# Substitutions in a nanobody against ClpS

The target is the bacterial ATP-dependent Clp protease adaptor ClpS.

Target sequence: MNGARTPSATSRPASTPARTARPARTEEPAPQPVRAWRVVLIDDDDHSYEYVIEMLAALFGYGREKAFALARIVDTAGRVTLMTADRAECDAKQRQVHAYGADPRIPRSRGSMTALVEEADTPFA

Starting nanobody, numbered sequentially along the chain: QLQLVESGGGLVQAGGSMRLSCAASRNVNDLVVGWHRQAPGKQRELVAKIFLEYTRYADSVKGRFTISRDNTKNTVYLQMNSLKVEDTAVYYCAADGVGEYFFYWGQGTQVTVSS

Backbone model:
């Protein structure tokens, strides 16, 4: 799916609102922190820069400059955070990365790159 | 066009320390910059690379060598500690890396570690 995605209008349950100047809604608990998750792309030798740039454009809508910088980061550091979102969004993006397919430019490429979903407060490399 | 000039090489005793410098003719913050080395009779190998604050090291130097850059920019450093005789090589600065390949190379600086 190339750059022109039809977004789903999704209303999701939000965490309980933070304290406000008005009385809290019935038995309103203290707002719970929204757990942020991240999708992390893992470097490998079976995919080219061009593959990464194309994939990030197709799946994340990232422009060439951002996608190129992310490719350089993963090439240098071995991993890069692609996005931070709630768990369900990160899981969906992980599945999209894992379904994207092999790099036709590299004969030994057998399938997609690897993405991990991690809590955002988890240290990484 | 980008020119790279290495400096800081020389003779050092095993266990010693040395810092190499790579002066670039223009700002290279938007490029992957690396240090490579080639010992006599061996293939040239990546030692370390840096892009922005992100770094990677060869296993043989991890924990002993540190790549860094000057915030005023145009210079990349390789701090080499706990030097071993095996670290004897010509060290090259390279820039505009894509995977294993770098488009710009310096002329190299000799590092000799004596026992």
């Amino acid at each position: 799916m190339n750059g022109a995605r039809t977004p789903s209008a999704t209303s999701r349950p939000a965490s309980t609102p933070a304290r406000t100047a008005r009385p809290a809604r019935t038995e309103e608990p203290a707002p719970q922190p929204v757990r942020a998750w991240r999708v992390v792309l893992i470097d490998d030798d079976d995919h080219s820069y061009e593959y990464v740039i194309e994939m990030l454009a197709a799946l994340f809508g990232y422009g060439r400059e951002k996608a190129f910088a992310l490719a350089r980061i993963v090439d240098t550091a071995g991993r890069v955070t692609l996005m931070t979102a709630d768990r369900a969004e990160c899981d969906a993006k992980q599945r999209q990365v894992h379904a994207y397919g092999a790099d036709p430019r590299i004969p030994r490429s057998r399938g997609s790159m690897t993405a991990l979903v991690e809590e955002a407060d988890t240290p990484f490399a | 066009q980008l020119q790279l000039v290495e400096s800081g090489g020389g003779l050092v005793q095993a266990g010693g320390s040395m810092r190499l410098s790579c002066a670039a003719s223009r700002n290279v913050n938007d490029l992957v910059v690396g240090w490579h080395r080639q010992a006599p009779g061996k293939q040239r190998e990546l030692v370390a690379k840096i892009f922005l604050e992100y770094t990677r090291y060869a296993d043989s130097v991890k924990g002993r060598f540190t790549i860094s850059r000057d915030n005023t920019k145009n210079t990349v450093y390789l701090q080499m500690n706990s030097l071993k005789v095996e670290d004897t090589a010509v060290y090259y600065c390279a820039a505009d890396g894509v995977g294993e390949y770098f488009f710009y190379w310096g002329q190299g600086t000799q590092v000799t570690v004596s026992s």

All structures and binding outcomes here are computed predictions, not measurements.

## F51T

If the starting binder undergoes F51T, its complex with ClpS is predicted to form far less readily. F51, in CDR2, rests against target R72, I73 and T76, and with threonine there the binder has no reliable placement. The small polar side chain probably cannot cover this stretch of helix as an aromatic ring does.

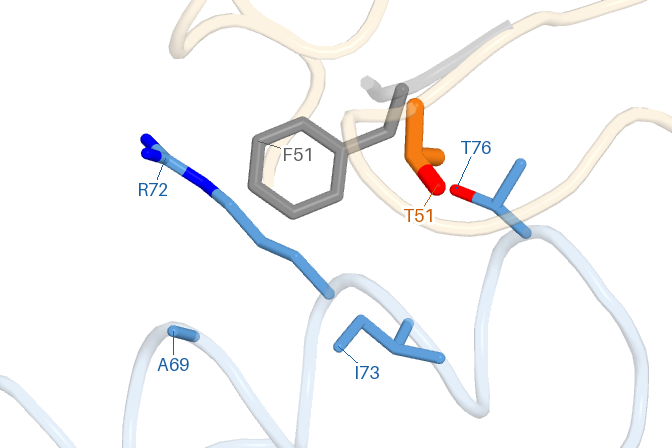
F51T beside target A69, R72, I73 and T76, with the old side chain gray, the new one orange and target residues blue. Dashes in these pictures mark polar contacts in a single prediction; the text goes by what most predictions agree on, which may be fewer bonds.

## Y54S

The Y54S change seems to hurt predicted binding badly. This CDR2 tyrosine lies against target I73 and A77, and the serine variant yields no dependable complex. Serine keeps a hydroxyl but lacks the ring, which suggests that nonpolar coverage is what matters here.

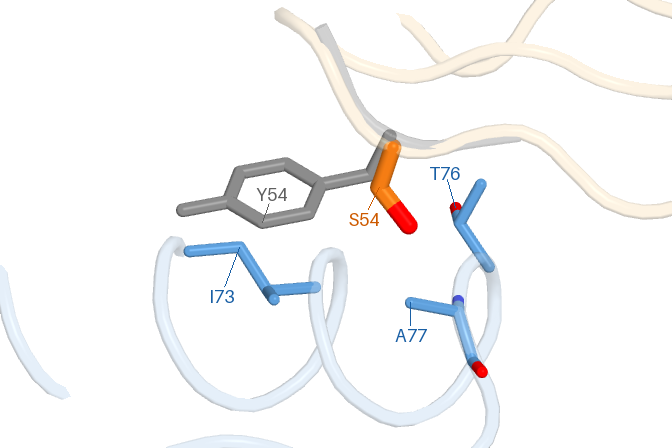
Y54S with target I73, T76 and A77.

## R56W

Once R56W is in the sequence, affinity is expected to be much lower. R56 of CDR2 forms a salt bridge with target D43, hydrogen-bonds to the backbone of D75 and T76, and leans on T76. The variant cannot be placed with confidence, plausibly because a rigid, neutral indole cannot reproduce that polar network.

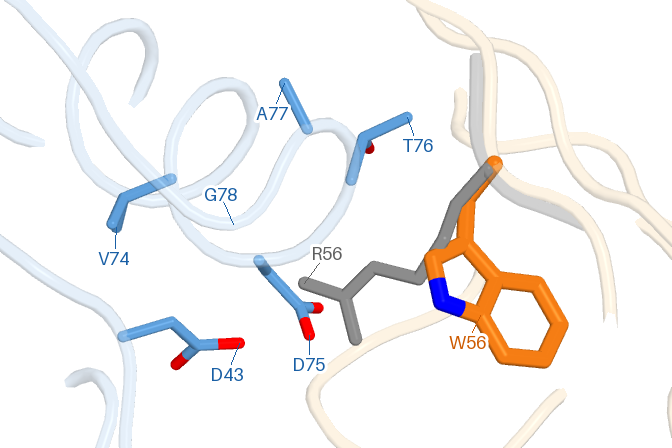
R56W near target D43 and V74 through G78.

## F51Y/V98G

For the F51Y/V98G variant, the computed affinity improves, and it replaces the start as the incumbent. Y51 keeps the ring contacts with target R72, I73 and T76. In CDR3, V98 gives up its packing against target Y49, while G98 makes a backbone hydrogen bond to R72.

The binder also shifts. Its K49 now packs against target D75 and its Y101 against target E50. The G99 backbone trades target D75 for R64, and the D30 backbone releases target R72. Glycine may let the loop settle differently, but neither substitution can be credited separately.

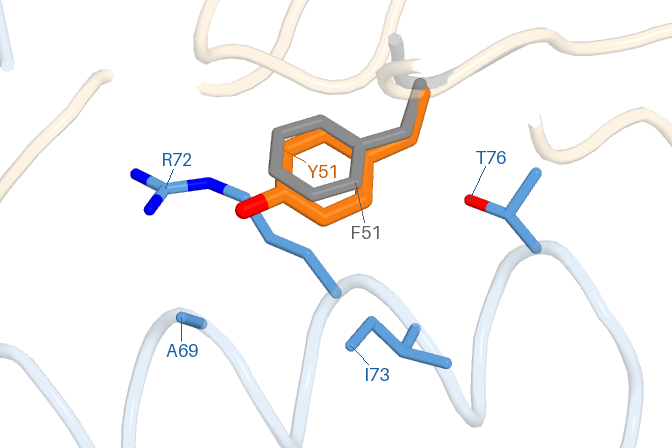
F51Y with target A69, R72, I73 and T76.

## D96T

If the incumbent acquires D96T, the modelled complex forms far less readily. D96 in CDR3 both packs against target R72 and forms a salt bridge with it, whereas the threonine variant finds no convincing pose. Loss of the charge pairing is the likely cause.

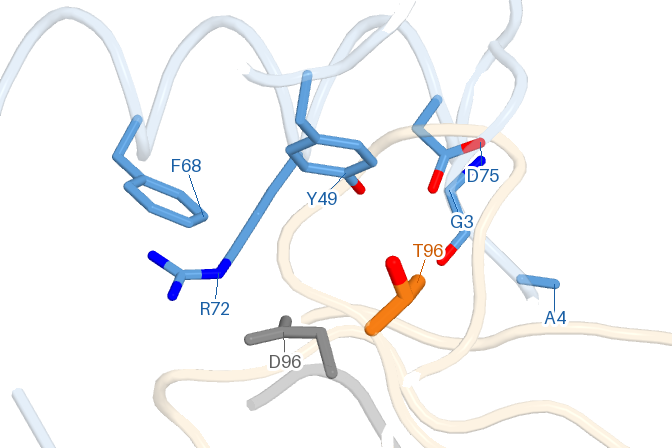
D96T with target residues including Y49, F68, R72 and D75.

## F103H

The F103H change appears to do serious harm to predicted binding. F103 of CDR3 only grazes target P7 and Y49, yet histidine leaves the binding geometry unresolved. Such light contacts do not explain the loss; the phenylalanine may instead support the shape of its own loop.

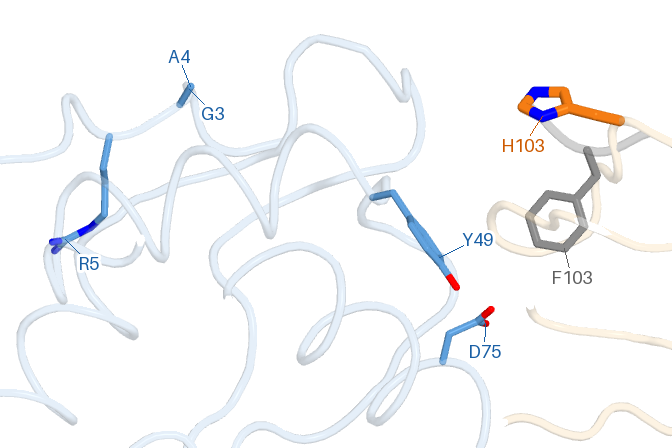
F103H near target G3, A4, R5, Y49 and D75.

## F103D

With F103D in the sequence, predicted affinity is lower. Aspartate keeps no lasting contact with ClpS, and the binder moves. Its G99 and Y101 lose hydrogen bonds to target R64, and Y101 leaves target E50. Binder D30 regains its backbone bond to R72 and binder E100 meets target Y49, apparently without making up the difference.

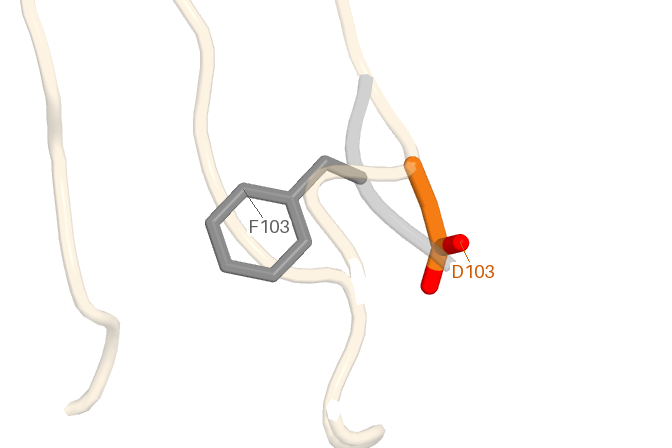
F103D, with no target residue close enough to draw.

## I50Y/F102Q

For the I50Y/F102Q variant, modelled affinity declines sharply. Binder I50 in CDR2 only brushes target T76, and F102 in CDR3 has no consistent partner on ClpS, but the variant has no credible bound arrangement. Disturbed packing within the nanobody is one possibility, and either substitution could be responsible.

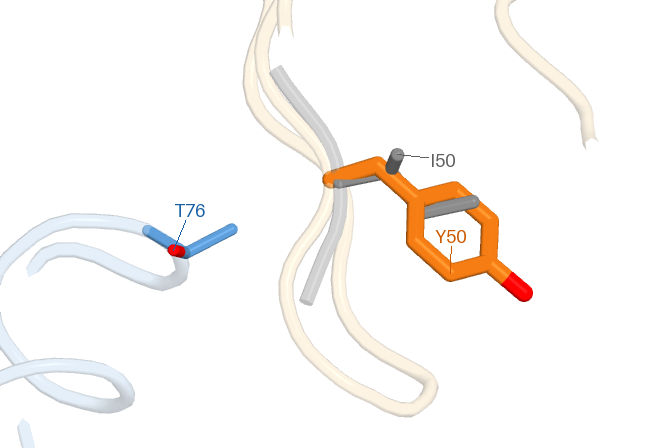
I50Y beside target T76.

## I50E/F103S

If the binder undergoes I50E/F103S, the complex is expected to form much less readily. Both original residues are marginal to the interface, I50 near target T76 and F103 near target P7 and Y49. No reliable pose remains. Making these hydrophobic positions polar may unsettle the binding loops, though their separate effects are unknown.

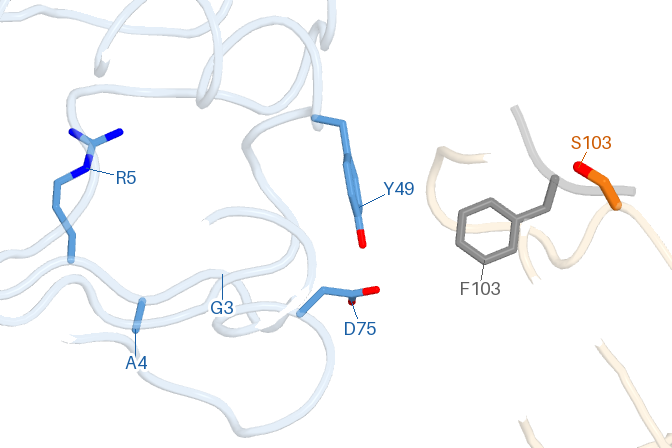
F103S near target G3, A4, R5, Y49 and D75.

## D30E/R56K

The D30E/R56K change seems to hurt greatly in the prediction, although both charges are conserved. In the incumbent, D30 of CDR1 scarcely meets target R72, while R56 links target D43 with the backbone of V74, D75 and T76. The variant's placement is uncertain. Lysine may be unable to match the spread of hydrogen bonds that arginine offers, but D30E could also contribute.

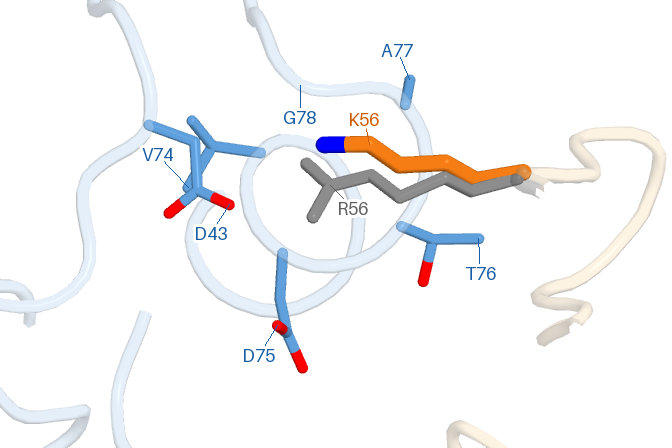
R56K near target D43 and V74 through G78.

## E53Q/F103D

Once E53Q/F103D is present, computed affinity is far lower. Binder position 53, in CDR2, has no stable target contact before or after, and D103 has none either. As with F103D alone, the binder shifts, losing its links to target R64 and E50 and regaining the D30 bond to R72. The larger decline suggests an added cost from E53Q that direct contacts do not explain.

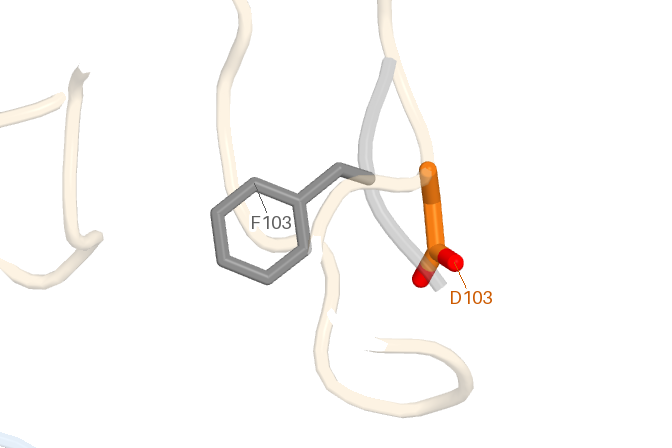
F103D in the double variant, with no target residue near enough to show.

## E100K

For the E100K variant, predicted affinity improves, making it the incumbent with F51Y/V98G retained. E100 in CDR3 only skims target F68. K100 instead forms a salt bridge with target D43, hydrogen-bonds to the D44 backbone, and lies along Y49 and D75. A long, positive side chain seems well matched to this acidic patch, which would tend to repel glutamate.

In the accompanying shift, binder D30 recovers its backbone bond to target R72, and Y51 reaches target A69. The binder gives up the packing of K49 against target D75 and of Y101 against target E50, along with the G99 bond to R64.

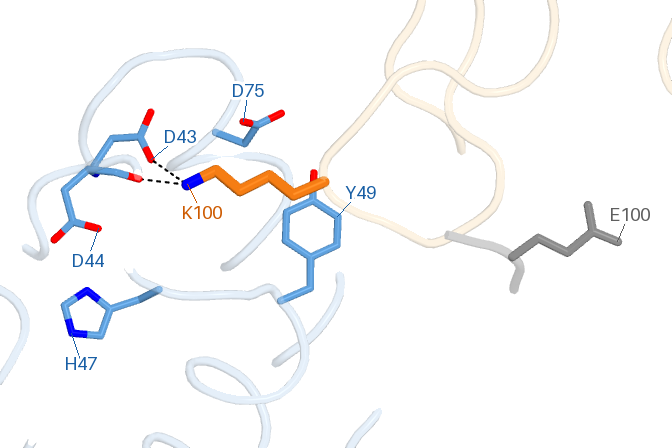
E100K with target D43, D44, H47, Y49 and D75.

## K100V

If the new incumbent undergoes K100V, its complex is predicted to form far less readily. Valine keeps none of the lysine's contacts with target D43, D44, Y49 and D75, and binder Y51 leaves target A69 as the pose changes. The side chain probably lacks both the reach and the charge for this site.

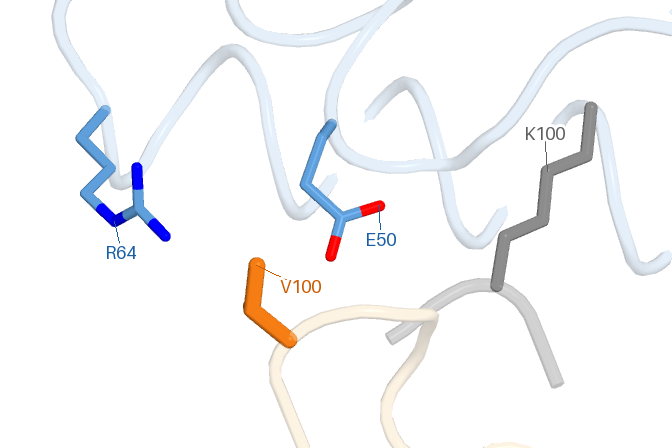
K100V with target E50 and R64.

## Y54K/K100I

The Y54K/K100I change appears to damage modelled binding severely. It removes both the ring covering target I73, T76 and A77 and the amine paired with target D43, and no trustworthy complex emerges. Earlier variants show each position to be sensitive, so both losses may count.

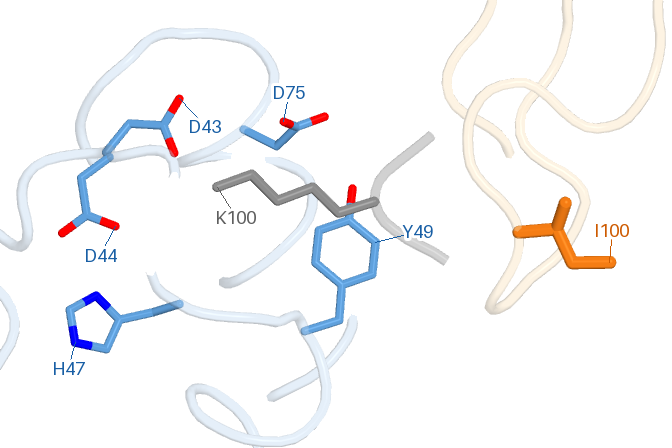
K100I with target D43, D44, H47, Y49 and D75.

## R56L

Once R56L is in the sequence, expected affinity is much lower. Leucine retains only a faint touch on target T76, losing the salt bridge to D43 and the hydrogen bond to the D75 backbone. With no other contact changes apparent, this points to the arginine's polar interactions as important even when binder K100 is present.

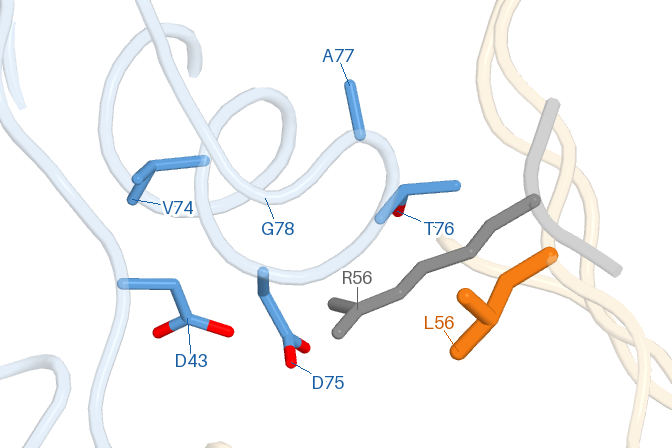
R56L near target D43 and V74 through G78.

## G99M

For the G99M variant, computed affinity improves, and the substitution joins the incumbent. At this CDR3 position, glycine and methionine alike make only glancing contact with target Y49, so the contacts do not account for the gain. Replacing glycine might restrict the loop's flexibility in a useful way.

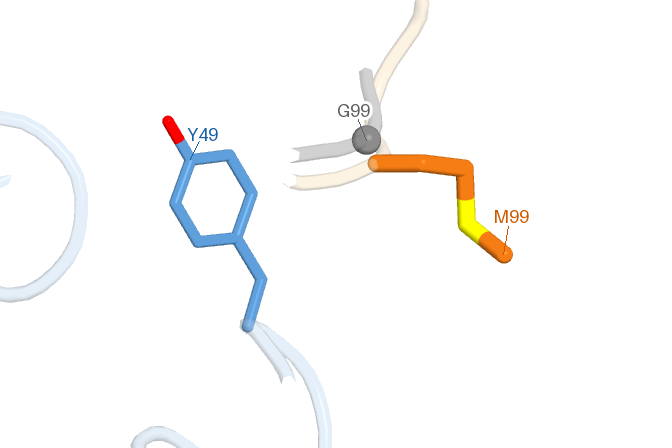
G99M beside target Y49.

## K100T

If the binder takes on K100T, the modelled complex forms less readily. Threonine abandons target D43, D44, Y49 and D75 and merely brushes F68. The binder repositions, with Y51 leaving target A69, M99 settling against target R64 and F68, and Y101 against target Y49. This new packing may partly offset the missing salt bridge.

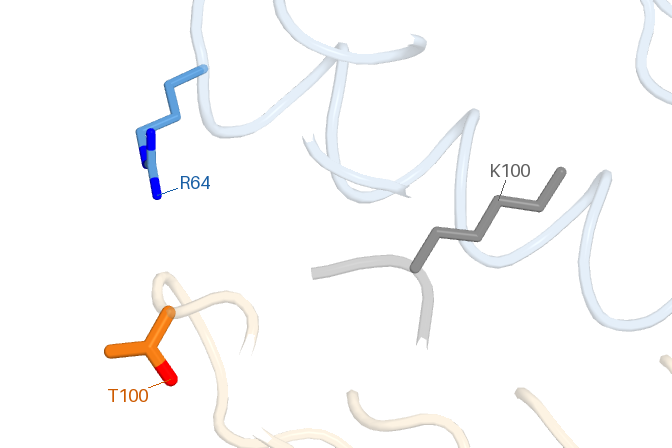
K100T with target R64.

## Y51M/R56T

The Y51M/R56T change seems to hurt predicted binding heavily. Binder Y51 spans target A69, R72, I73 and T76, while binder R56 engages D43 and the backbone of D75 and T76. Without them there is no well-defined pose. Losing the flat ring and losing the charge could each matter, and this variant does not separate them.

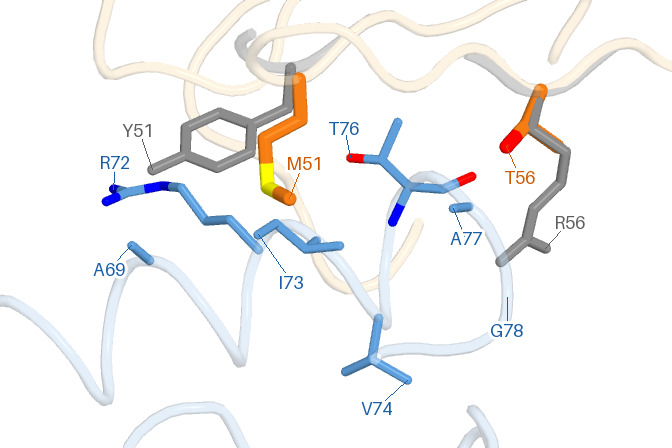
Y51M/R56T with target residues including A69, R72, I73 and T76.

## K100M

With K100M in place, affinity is predicted to be far lower. Methionine holds no persistent contact where lysine engages target D43, D44, Y49 and D75. Binder M99 gains packing against target R64 and F68, as does binder K49 against D75, but the D30 bond to target R72 and the Y51 contact with target A69 disappear. Since methionine approaches lysine in length, the charged amine is probably the essential feature.

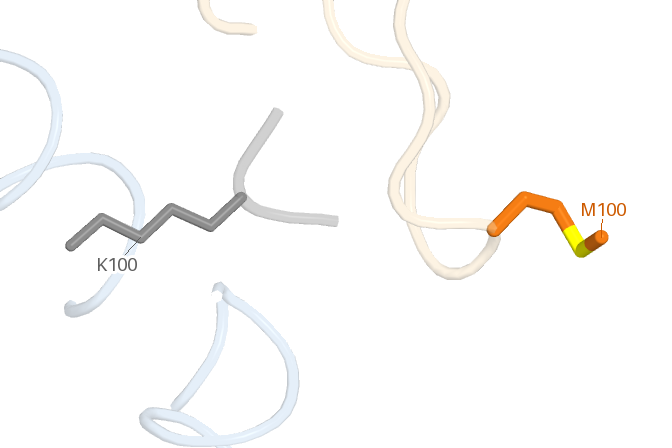
K100M, with no target residue within drawing range.

## F51Y/V98G/G99M/E100K

The best design overall carries F51Y/V98G/G99M/E100K. Its predicted binding is far better than that of the start, and its interface is modelled with confidence.

Final sequence: QLQLVESGGGLVQAGGSMRLSCAASRNVNDLVVGWHRQAPGKQRELVAKIYLEYTRYADSVKGRFTISRDNTKNTVYLQMNSLKVEDTAVYYCAADGGMKYFFYWGQGTQVTVSS

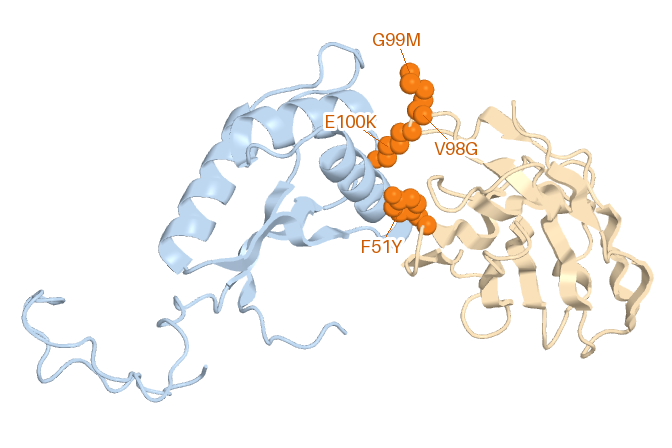
The whole final complex, with ClpS pale blue, the nanobody pale orange and side chains that differ from the start as orange spheres.

## What the predictions favor against ClpS

The predictions favor a binder that covers the target helix from A69 to A77 with aromatic rings and pairs with the charges on and beside it. Binder Y51 and Y54 supply the rings. Target R72 is met by an acidic side chain at binder position 96, supported by V32 packing and the D30 backbone. Target D43 and D75 call for long, basic residues on the binder: K49 pairs with D75, while R56 and K100 pair with D43, and each also hydrogen-bonds to the target backbone.

Changes to avoid in the binder are small polar residues at 51 or 54 and loss of charge at 56, 96 or 100; hydrophobic bulk does not stand in for the charge at 56 or 100. Sparse contact does not make a position free to change, either. Methionine is favored over glycine at 99, and phenylalanine over histidine or aspartate at 103, possibly through their effects on the shape of CDR3.